Mutating a nanobody against a bacterial ABM domain protein

The target is an ABM domain-containing protein from bacteria. The site is a largely helical surface, together with neighboring strands and loops. Every structure and binding outcome described here comes from computation rather than measurement.

Target sequence: MYIVNVPIQIKEGFKEQFVAGIKENASHAQNDESGCLQFNVIQDSNDSNRIWVYEVYKDEAAFAAHQQSPHYLKFRGMSDEWRADTSAQGAGRGCANIWPPDDDWS

Starting nanobody: QVQLQESGGGLVQPGGSLRLSCAASGFISSVPGIYWVRQAPEKGLEWVSTIVPSVDEVYYKDSVKGRFTVSRDNAKNTLYLQMNSLKPEDAAQYYCAKDDPDSDDYYGGSLEDLYRGQGTQVTVSS

Here is the predicted structure of the unmutated complex.
Amino acid sequence: MYIVNVPIQIKEGFKEQFVAGIKENASHAQNDESGCLQFNVIQDSNDSNRIWVYEVYKDEAAFAAHQQSPHYLKFRGMSDEWRADTSAQGAGRGCANIWPPDDDWS
Amino acid sequence: QVQLQESGGGLVQPGGSLRLSCAASGFISSVPGIYWVRQAPEKGLEWVSTIVPSVDEVYYKDSVKGRFTVSRDNAKNTLYLQMNSLKPEDAAQYYCAKDDPDSDDYYGGSLEDLYRGQGTQVTVSS
Repeated sequence: MYIVNVPIQIKEGFKEQFVAGIKENASHAQNDESGCLQFNVIQDSNDSNRIWVYEVYKDEAAFAAHQQSPHYLKFRGMSDEWRADTSAQGAGRGCANIWPPDDDWS
Repeated sequence: QVQLQESGGGLVQPGGSLRLSCAASGFISSVPGIYWVRQAPEKGLEWVSTIVPSVDEVYYKDSVKGRFTVSRDNAKNTLYLQMNSLKPEDAAQYYCAKDDPDSDDYYGGSLEDLYRGQGTQVTVSS
């Protein structure tokens, strides 16, 4: 499995737009991509403008296919003005699963 | 790696039209997504349009939808941005850009991290 676990900081005043956009991206990923096994959009209880994405892909090629999808590319371009700068950008991209074993996930 | 070069900027009156060109040094169809972005003086980059060559789809920022149109000439390996009904707020340096496949910032990166050309200036004045 290929796991994405990244924080995204939303710019003050843009939470509604960002959440709507990333939910659309996540829904298409889960429904339209056979290689997308899980796509969670998670809000930090201590900072309502911090969103985590937790995404599980069959393999790295499945993640690359997600990044080439129309729904990802739409969100990627559109969402830039809604995001604050983040020092964690790129962190947690391409994580490997250690536990539970990959075979136990299906 | 596909290289991108913008041209076709100039001075136009409000309500006027311009067509920008984005010449590519490789196959446009091999690039997952191409963007038009713009930068007004003392502002950051602003998203204008996304082009997905594989499905021939184009998405627009709401403020330009209906006024701007992207088209493609595969024989010339060139994208065009037709800008109609130009407004003073459209004045900016315009860039065509793509994700950098070698960047660690690819997922969730800012528009500043895109690989882009030198840009072309659009000025709108009465």

Numbering runs sequentially along each chain, not by an antibody scheme. At the start, the nanobody's CDR1 and CDR2 loops and framework W47 lie along target residues Q68 to M78. In its CDR3, D99 forms a salt bridge with target R76, and Y107 rests against target V6, V53 and Y72. All mutations are in the nanobody, and each design is made from and compared with the baseline, the best design so far.

Q: What do Y59R in CDR2 and D104L and Y107A in CDR3 do?

A: The design ranks far lower, and no reliable complex is predicted. It gives up the ring of Y59 against target K74 and that of Y107 against target V6, V53 and Y72. Lost aromatic packing is a plausible cause, though no single mutation can be blamed.

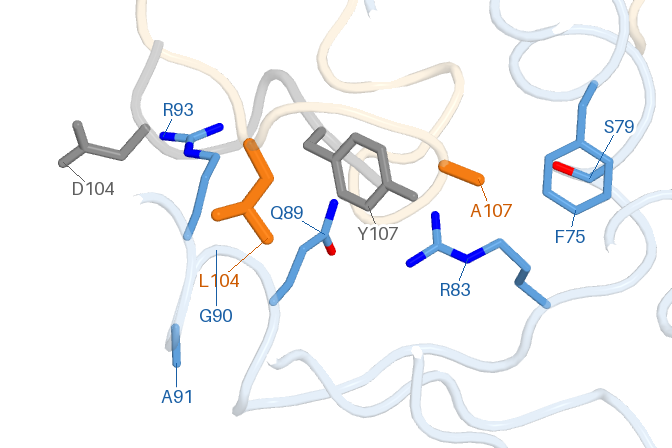
Y107A and D104L laid onto the baseline pose near target F75, R83, Q89 and R93, with old side chains gray, new ones orange and target residues blue. Throughout, dashed lines are the polar contacts of just the one model drawn; the text goes by what most predictions agree on, which may be fewer bonds.

Q: How does P32Q in CDR1 fare with Y107N and S110H in CDR3?

A: It underperforms in silico. H110 gains a backbone hydrogen bond with target R76, but Q32 loses proline's contact with target Q68. The small, polar N107 meets target Q89 instead of tyrosine's hydrophobic partners, probably a poor exchange.

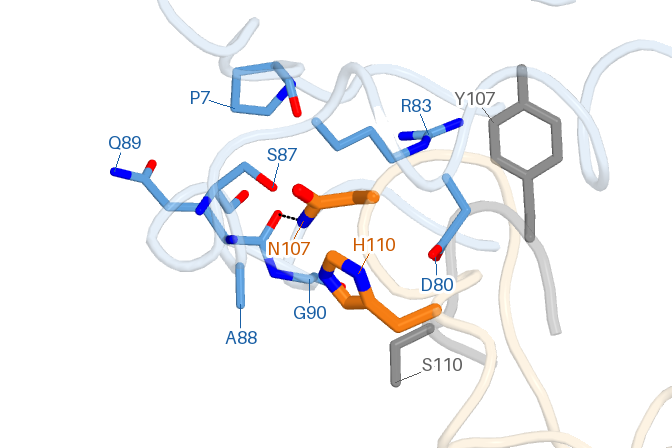
Y107N and S110H near target D80, R83 and Q89, with the old binder laid onto the new pose.

Q: What follows from D104P, D105A and G108Y, all in CDR3?

A: This design is predicted to bind more tightly and becomes the baseline. Where glycine only grazes the target, Y108 nestles against target I8, I22, Y72 and F75 and hydrogen bonds to N25, a setting suited to a ring with a polar tip. Y107 gains contact with target E55, H66 and Q67, and the backbone bond to target R93 passes from position 104 to A105. The new tyrosine is the likeliest contributor, but is not tested alone.

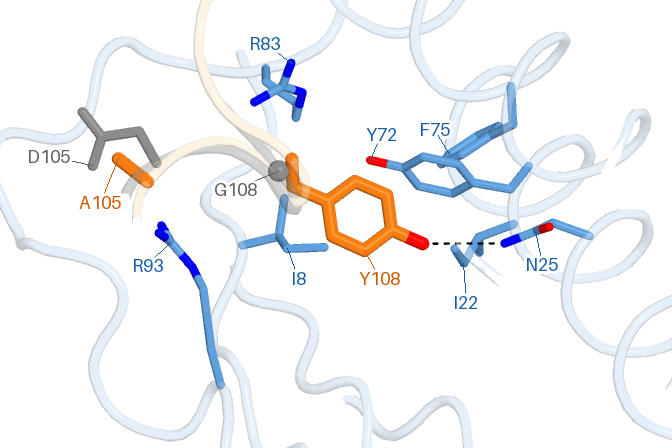
G108Y and D105A with target I8, I22, N25, Y72, F75 and R93.

Q: What about V52W in CDR2 with Y107F and Y108R in CDR3?

A: The combination is computed to be strongly unfavorable, leaving the binding mode uncertain. Phenylalanine lacks the hydroxyl with which Y107 now bonds to target E55 and H66. Arginine brings charge to the mostly hydrophobic surroundings of position 108, and tryptophan may crowd target P70 and L73.

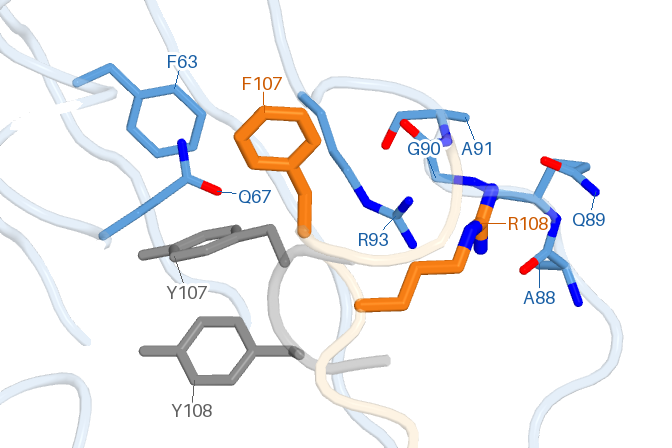
Y107F and Y108R laid onto the baseline pose near target F63, Q67, Q89 and R93.

Q: How do the CDR3 mutations Y107L and L114I compare with the baseline?

A: The result is expected to be a weaker binder. L107 still touches target V4 and F63 but cannot hydrogen bond to E55 and H66. Y108 takes over those bonds while losing target I22, and I114 nearly loses target R76. One tyrosine apparently cannot do the work of both.

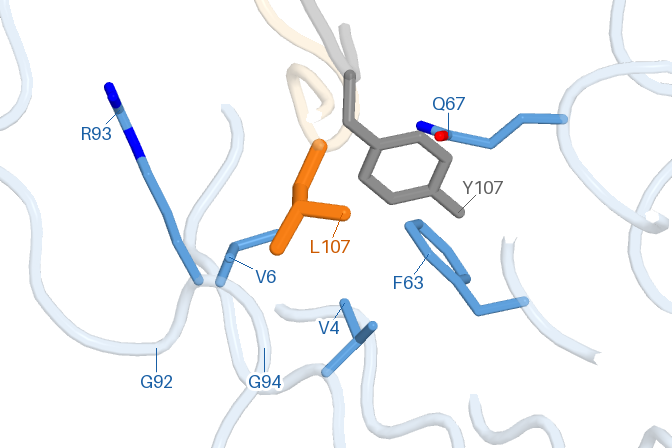
Y107L with target V4, V6, F63, Q67 and R93.

Q: What happens with Y35R in CDR1 plus Y107W and L111H in CDR3?

A: The design ranks lower. The nanobody shifts, and its W47 moves from target G77 and M78 to D80 and E81. R35 pairs with target D80 but sits near the like charge of R76. W107 lacks the bonds to target E55 and H66, suggesting that a larger ring is no substitute.

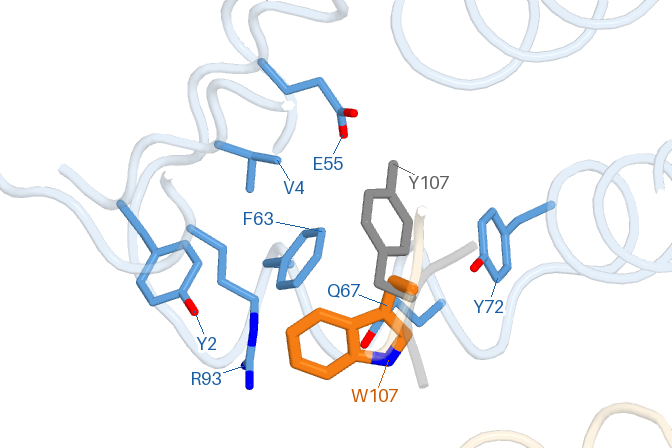
Y107W with target V4, E55, F63, Q67, Y72 and R93.

Q: What comes of P32S, S54F and Y107T, one in each CDR?

A: They underperform badly in silico, with no dependable placement on the target. Threonine has a hydroxyl but is probably too short to reach tyrosine's partners. The changes beside target Q68 and P70 may also contribute.

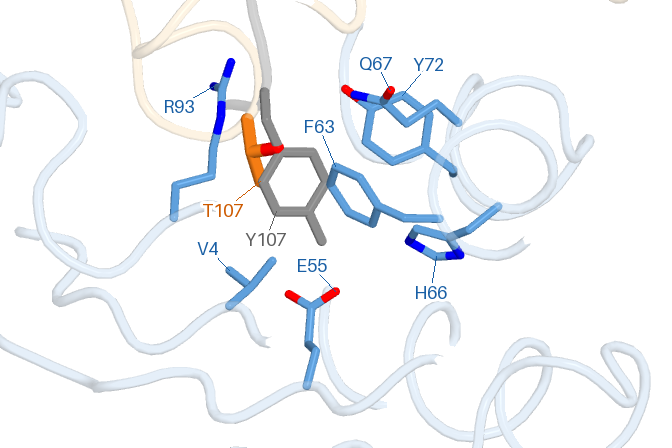
Y107T with target V4, E55, F63, H66 and Y72.

Q: How does G33F in CDR1 do alongside Y107H in CDR3?

A: It is predicted to bind far more weakly, and no trustworthy complex emerges. Histidine is shorter and more polar than tyrosine, while phenylalanine may not fit where glycine skims target L73. Either could be responsible.

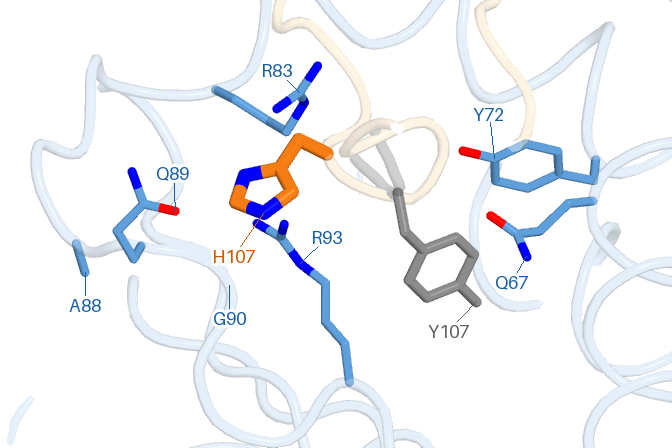
Y107H laid onto the baseline pose near target Q67, Y72, Q89 and R93.

Q: What is the effect of Y59F in CDR2 with S110G and L114H in CDR3?

A: It is computed to be unfavorable. F59 keeps the contact with target K74 and H114 hydrogen bonds to target R76, but G110 loses serine's backbone bond to that arginine. Y107 also loses its bond to target H66, and Y108 its hold on target I22 and N25, perhaps because glycine loosens the loop.

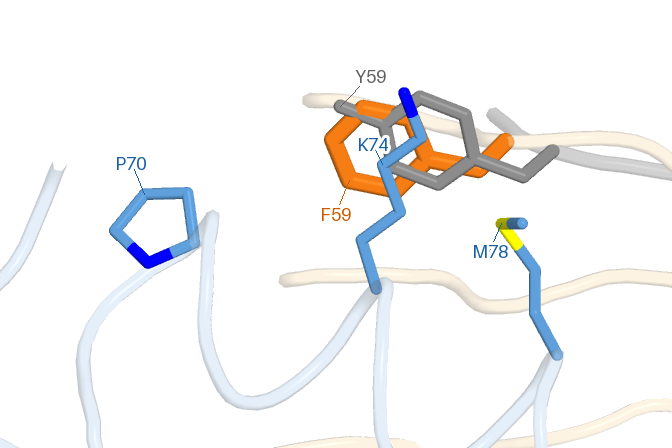
Y59F with target P70, K74 and M78.

Q: Where do V31I in CDR1 and V55A in CDR2 leave the design?

A: It outperforms the baseline in silico, and both mutations are carried forward. Position 31 has no lasting target contact before or after, and A55 touches target P70 less than valine does, so these contacts do not explain the gain. Y108 adds packing against target R76 and R83, possibly an indirect benefit.

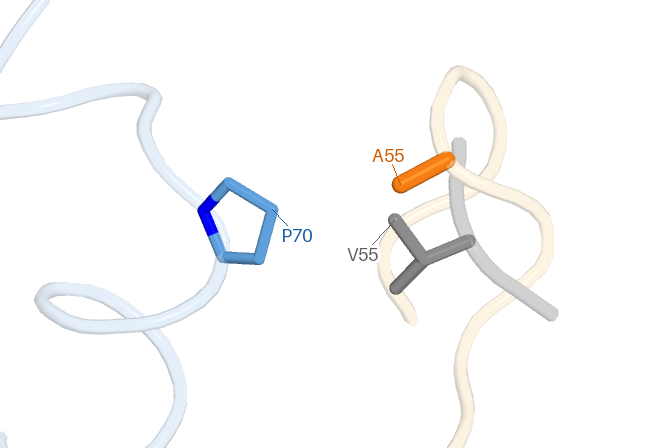
V55A beside target P70.

Q: What do Y106S and D113Y in CDR3 do?

A: The design is predicted to bind more weakly. Position 106 trades packing against target R93 for a backbone bond with R76, and Y113 reaches target Q89, where aspartate has no steady partner. However, Y108 loses contact with target I22, R76 and R83, which may outweigh the additions.

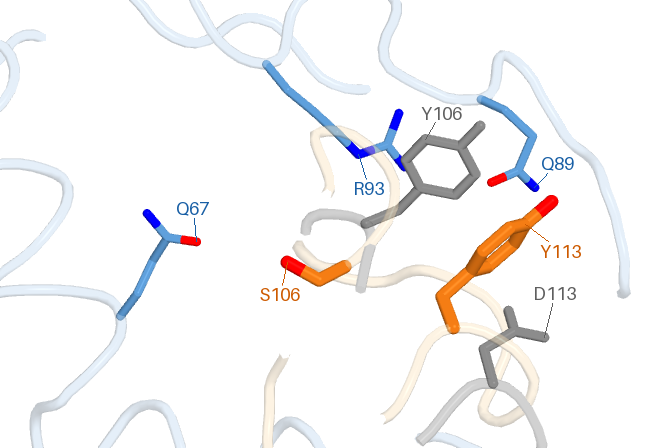
Y106S and D113Y with target Q67, Q89 and R93.

Q: What if D113Y is paired with V58T in CDR2?

A: This design ranks far lower. Position 58 stays off the interface, and Y113 only brushes target A88. Y106 gains a bond to target Q67, but Y108 loses its backbone bond to target Y72 and its packing against R76 and R83. These shifts do not readily explain so large a drop.

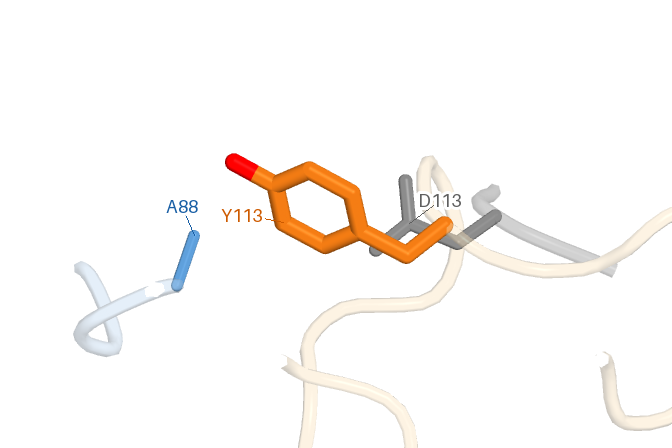
D113Y beside target A88.

Q: How do Y107M and Y108H in CDR3 fare?

A: They are expected to give a much weaker binder. The nanobody moves, M107 retains only target R93, and H108 merely grazes target R83 and R93. Losing the packing and hydrogen bonds of both tyrosines is the likely reason.

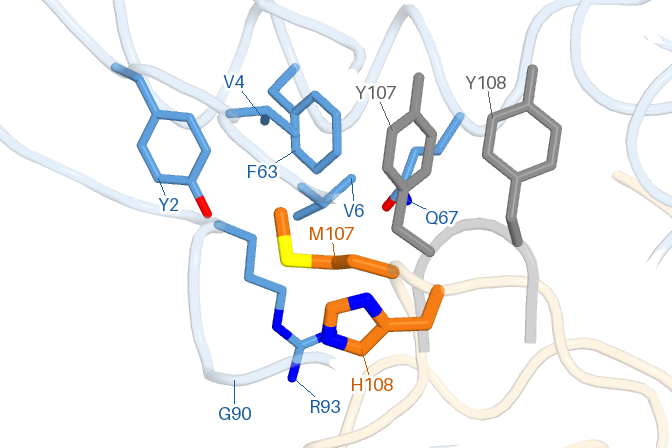
Y107M and Y108H with target V4, V6, F63, Q67 and R93.

Q: What about V58T in CDR2 with E112R and D113Y in CDR3?

A: The design underperforms in silico. R112 makes a salt bridge with target D85, which glutamate cannot, but T58 and Y113 add little contact and Y108 slips from target R76. The drop is smaller than with V58T and D113Y alone, so the charge reversal seems helpful here.

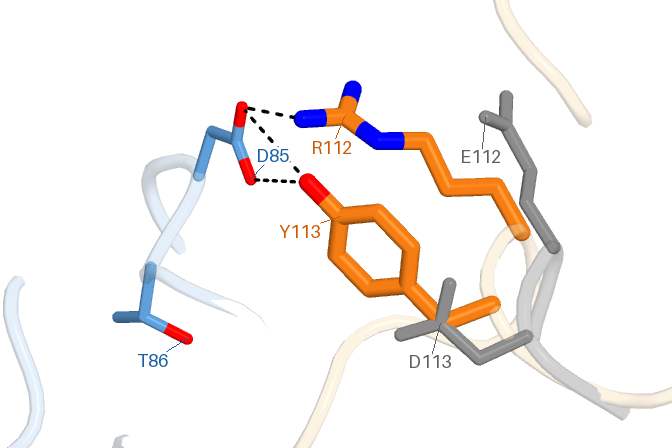
E112R and D113Y with target D85 and T86.

Q: What does Y35W in CDR1 do when combined with Y107G in CDR3?

A: The pair is computed to be unfavorable. W35 keeps tyrosine's hydrogen bond to the backbone of target L73 and rests against L73 and R76. Glycine at 107 has no side chain to fill the space among target V4, E55, F63 and H66, and makes only a backbone bond with target Y72. Y108 also loses contacts with target Y72, R76 and R83, so the missing ring may unsettle its neighbor.

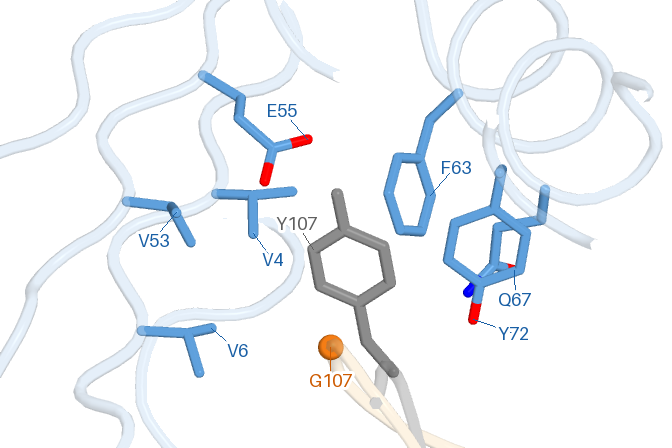
Y107G with target V4, V6, E55, F63, Q67 and Y72.

Q: How do Y106S, E112R and D113Y work together in CDR3?

A: The design ranks about level with the baseline, which is retained. R112 again pairs with target D85 and Y113 lies against target S87, while S106 gives up the packing against target R93. Gains and losses appear to cancel.

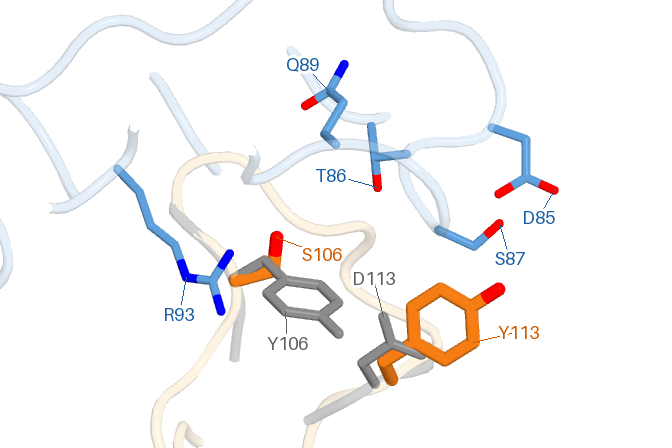
Y106S and D113Y with target D85, S87, Q89 and R93.

Q: What results from P53I in CDR2 with Y106S and D113Y in CDR3?

A: This design is expected to be a stronger binder, and all three mutations enter the baseline. S106 exchanges packing against target R93 for a backbone bond with R76, and Y113 both rests against and hydrogen bonds to target Q89. The same two CDR3 mutations rank lower without P53I, so it makes the difference in this combination, although position 53 has no lasting target contact before or after. Replacing the rigid proline may let CDR2 settle differently, since A55 now meets target P70 and Y59 reaches target M78.

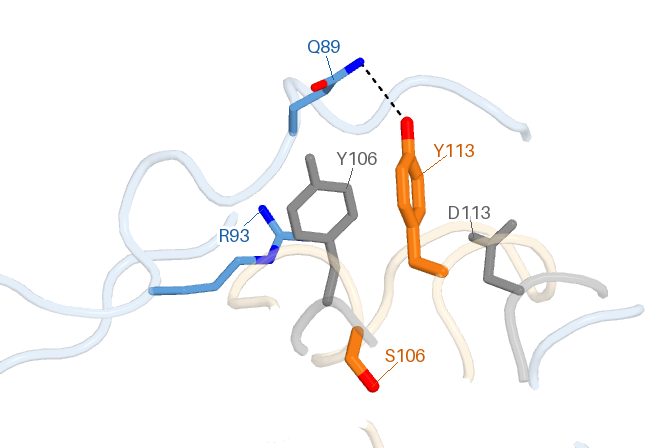
Y106S and D113Y with target Q89 and R93.

Q: How does Y35R in CDR1 fare with Y107R and Y113R in CDR3, if valine rather than arginine is placed at 35, giving Y35V?

A: The design with Y35V, Y107R and Y113R is predicted to bind far more weakly, and its position on the target is unresolved. It removes the ring of Y35 from target R76 and G77, that of Y113 from target Q89, and that of Y107 from its pocket. Arginine at 107 would also bring positive charge near target R93, which may add to the cost.

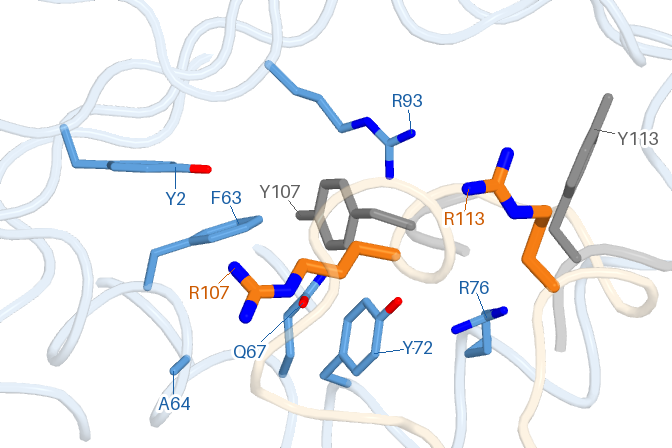
Y107R and Y113R laid onto the baseline pose near target F63, Q67, Y72, R76 and R93.

The best design overall carries V31I, P53I, V55A, D104P, D105A, Y106S, G108Y and D113Y. It ranks far higher than the starting nanobody, and its interface is predicted with confidence.

Final nanobody: QVQLQESGGGLVQPGGSLRLSCAASGFISSIPGIYWVRQAPEKGLEWVSTIVISADEVYYKDSVKGRFTVSRDNAKNTLYLQMNSLKPEDAAQYYCAKDDPDSPASYYGSLEYLYRGQGTQVTVSS

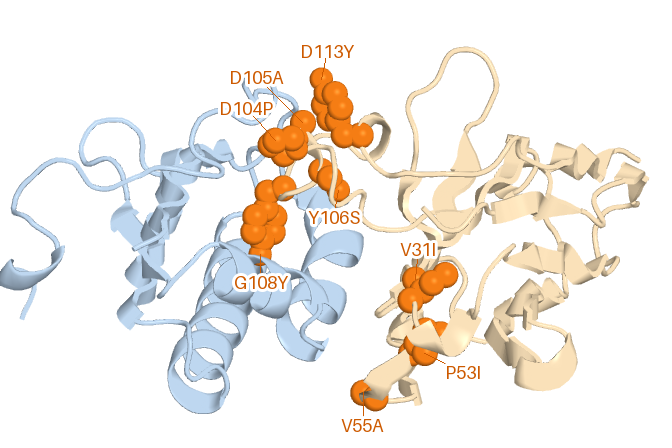
The whole final complex, with the target pale blue, the nanobody pale orange and the side chains that differ from the start as orange spheres.

Against this target, the predictions favor two adjacent tyrosines in CDR3. Y107 packs among target V4, V6, F63 and Y72 and hydrogen bonds to E55 and H66, while Y108 lies against target I8, Y72, F75 and R76 and bonds to N25. Both sites seem to want a ring tipped with a hydroxyl. Every design that replaces either tyrosine ranks lower, although each also carries other mutations. Around this pair, the favored loop uses compact residues, P104, S106 and G109, to make backbone bonds with target R93, R76 and R83, with L111 against target D80.

Along the target's helical face, the predictions favor keeping the nanobody's aromatic Y35, W47 and Y59, small nonpolar side chains at 52 and 55, and K61 opposite target E81. Tyrosine at 113 is part of a gain only alongside P53I and Y106S. What they disfavor is swapping the central tyrosines for smaller, charged or merely hydrophobic residues, and a new contact at the edge often fails to pay when Y108 loses part of its own packing.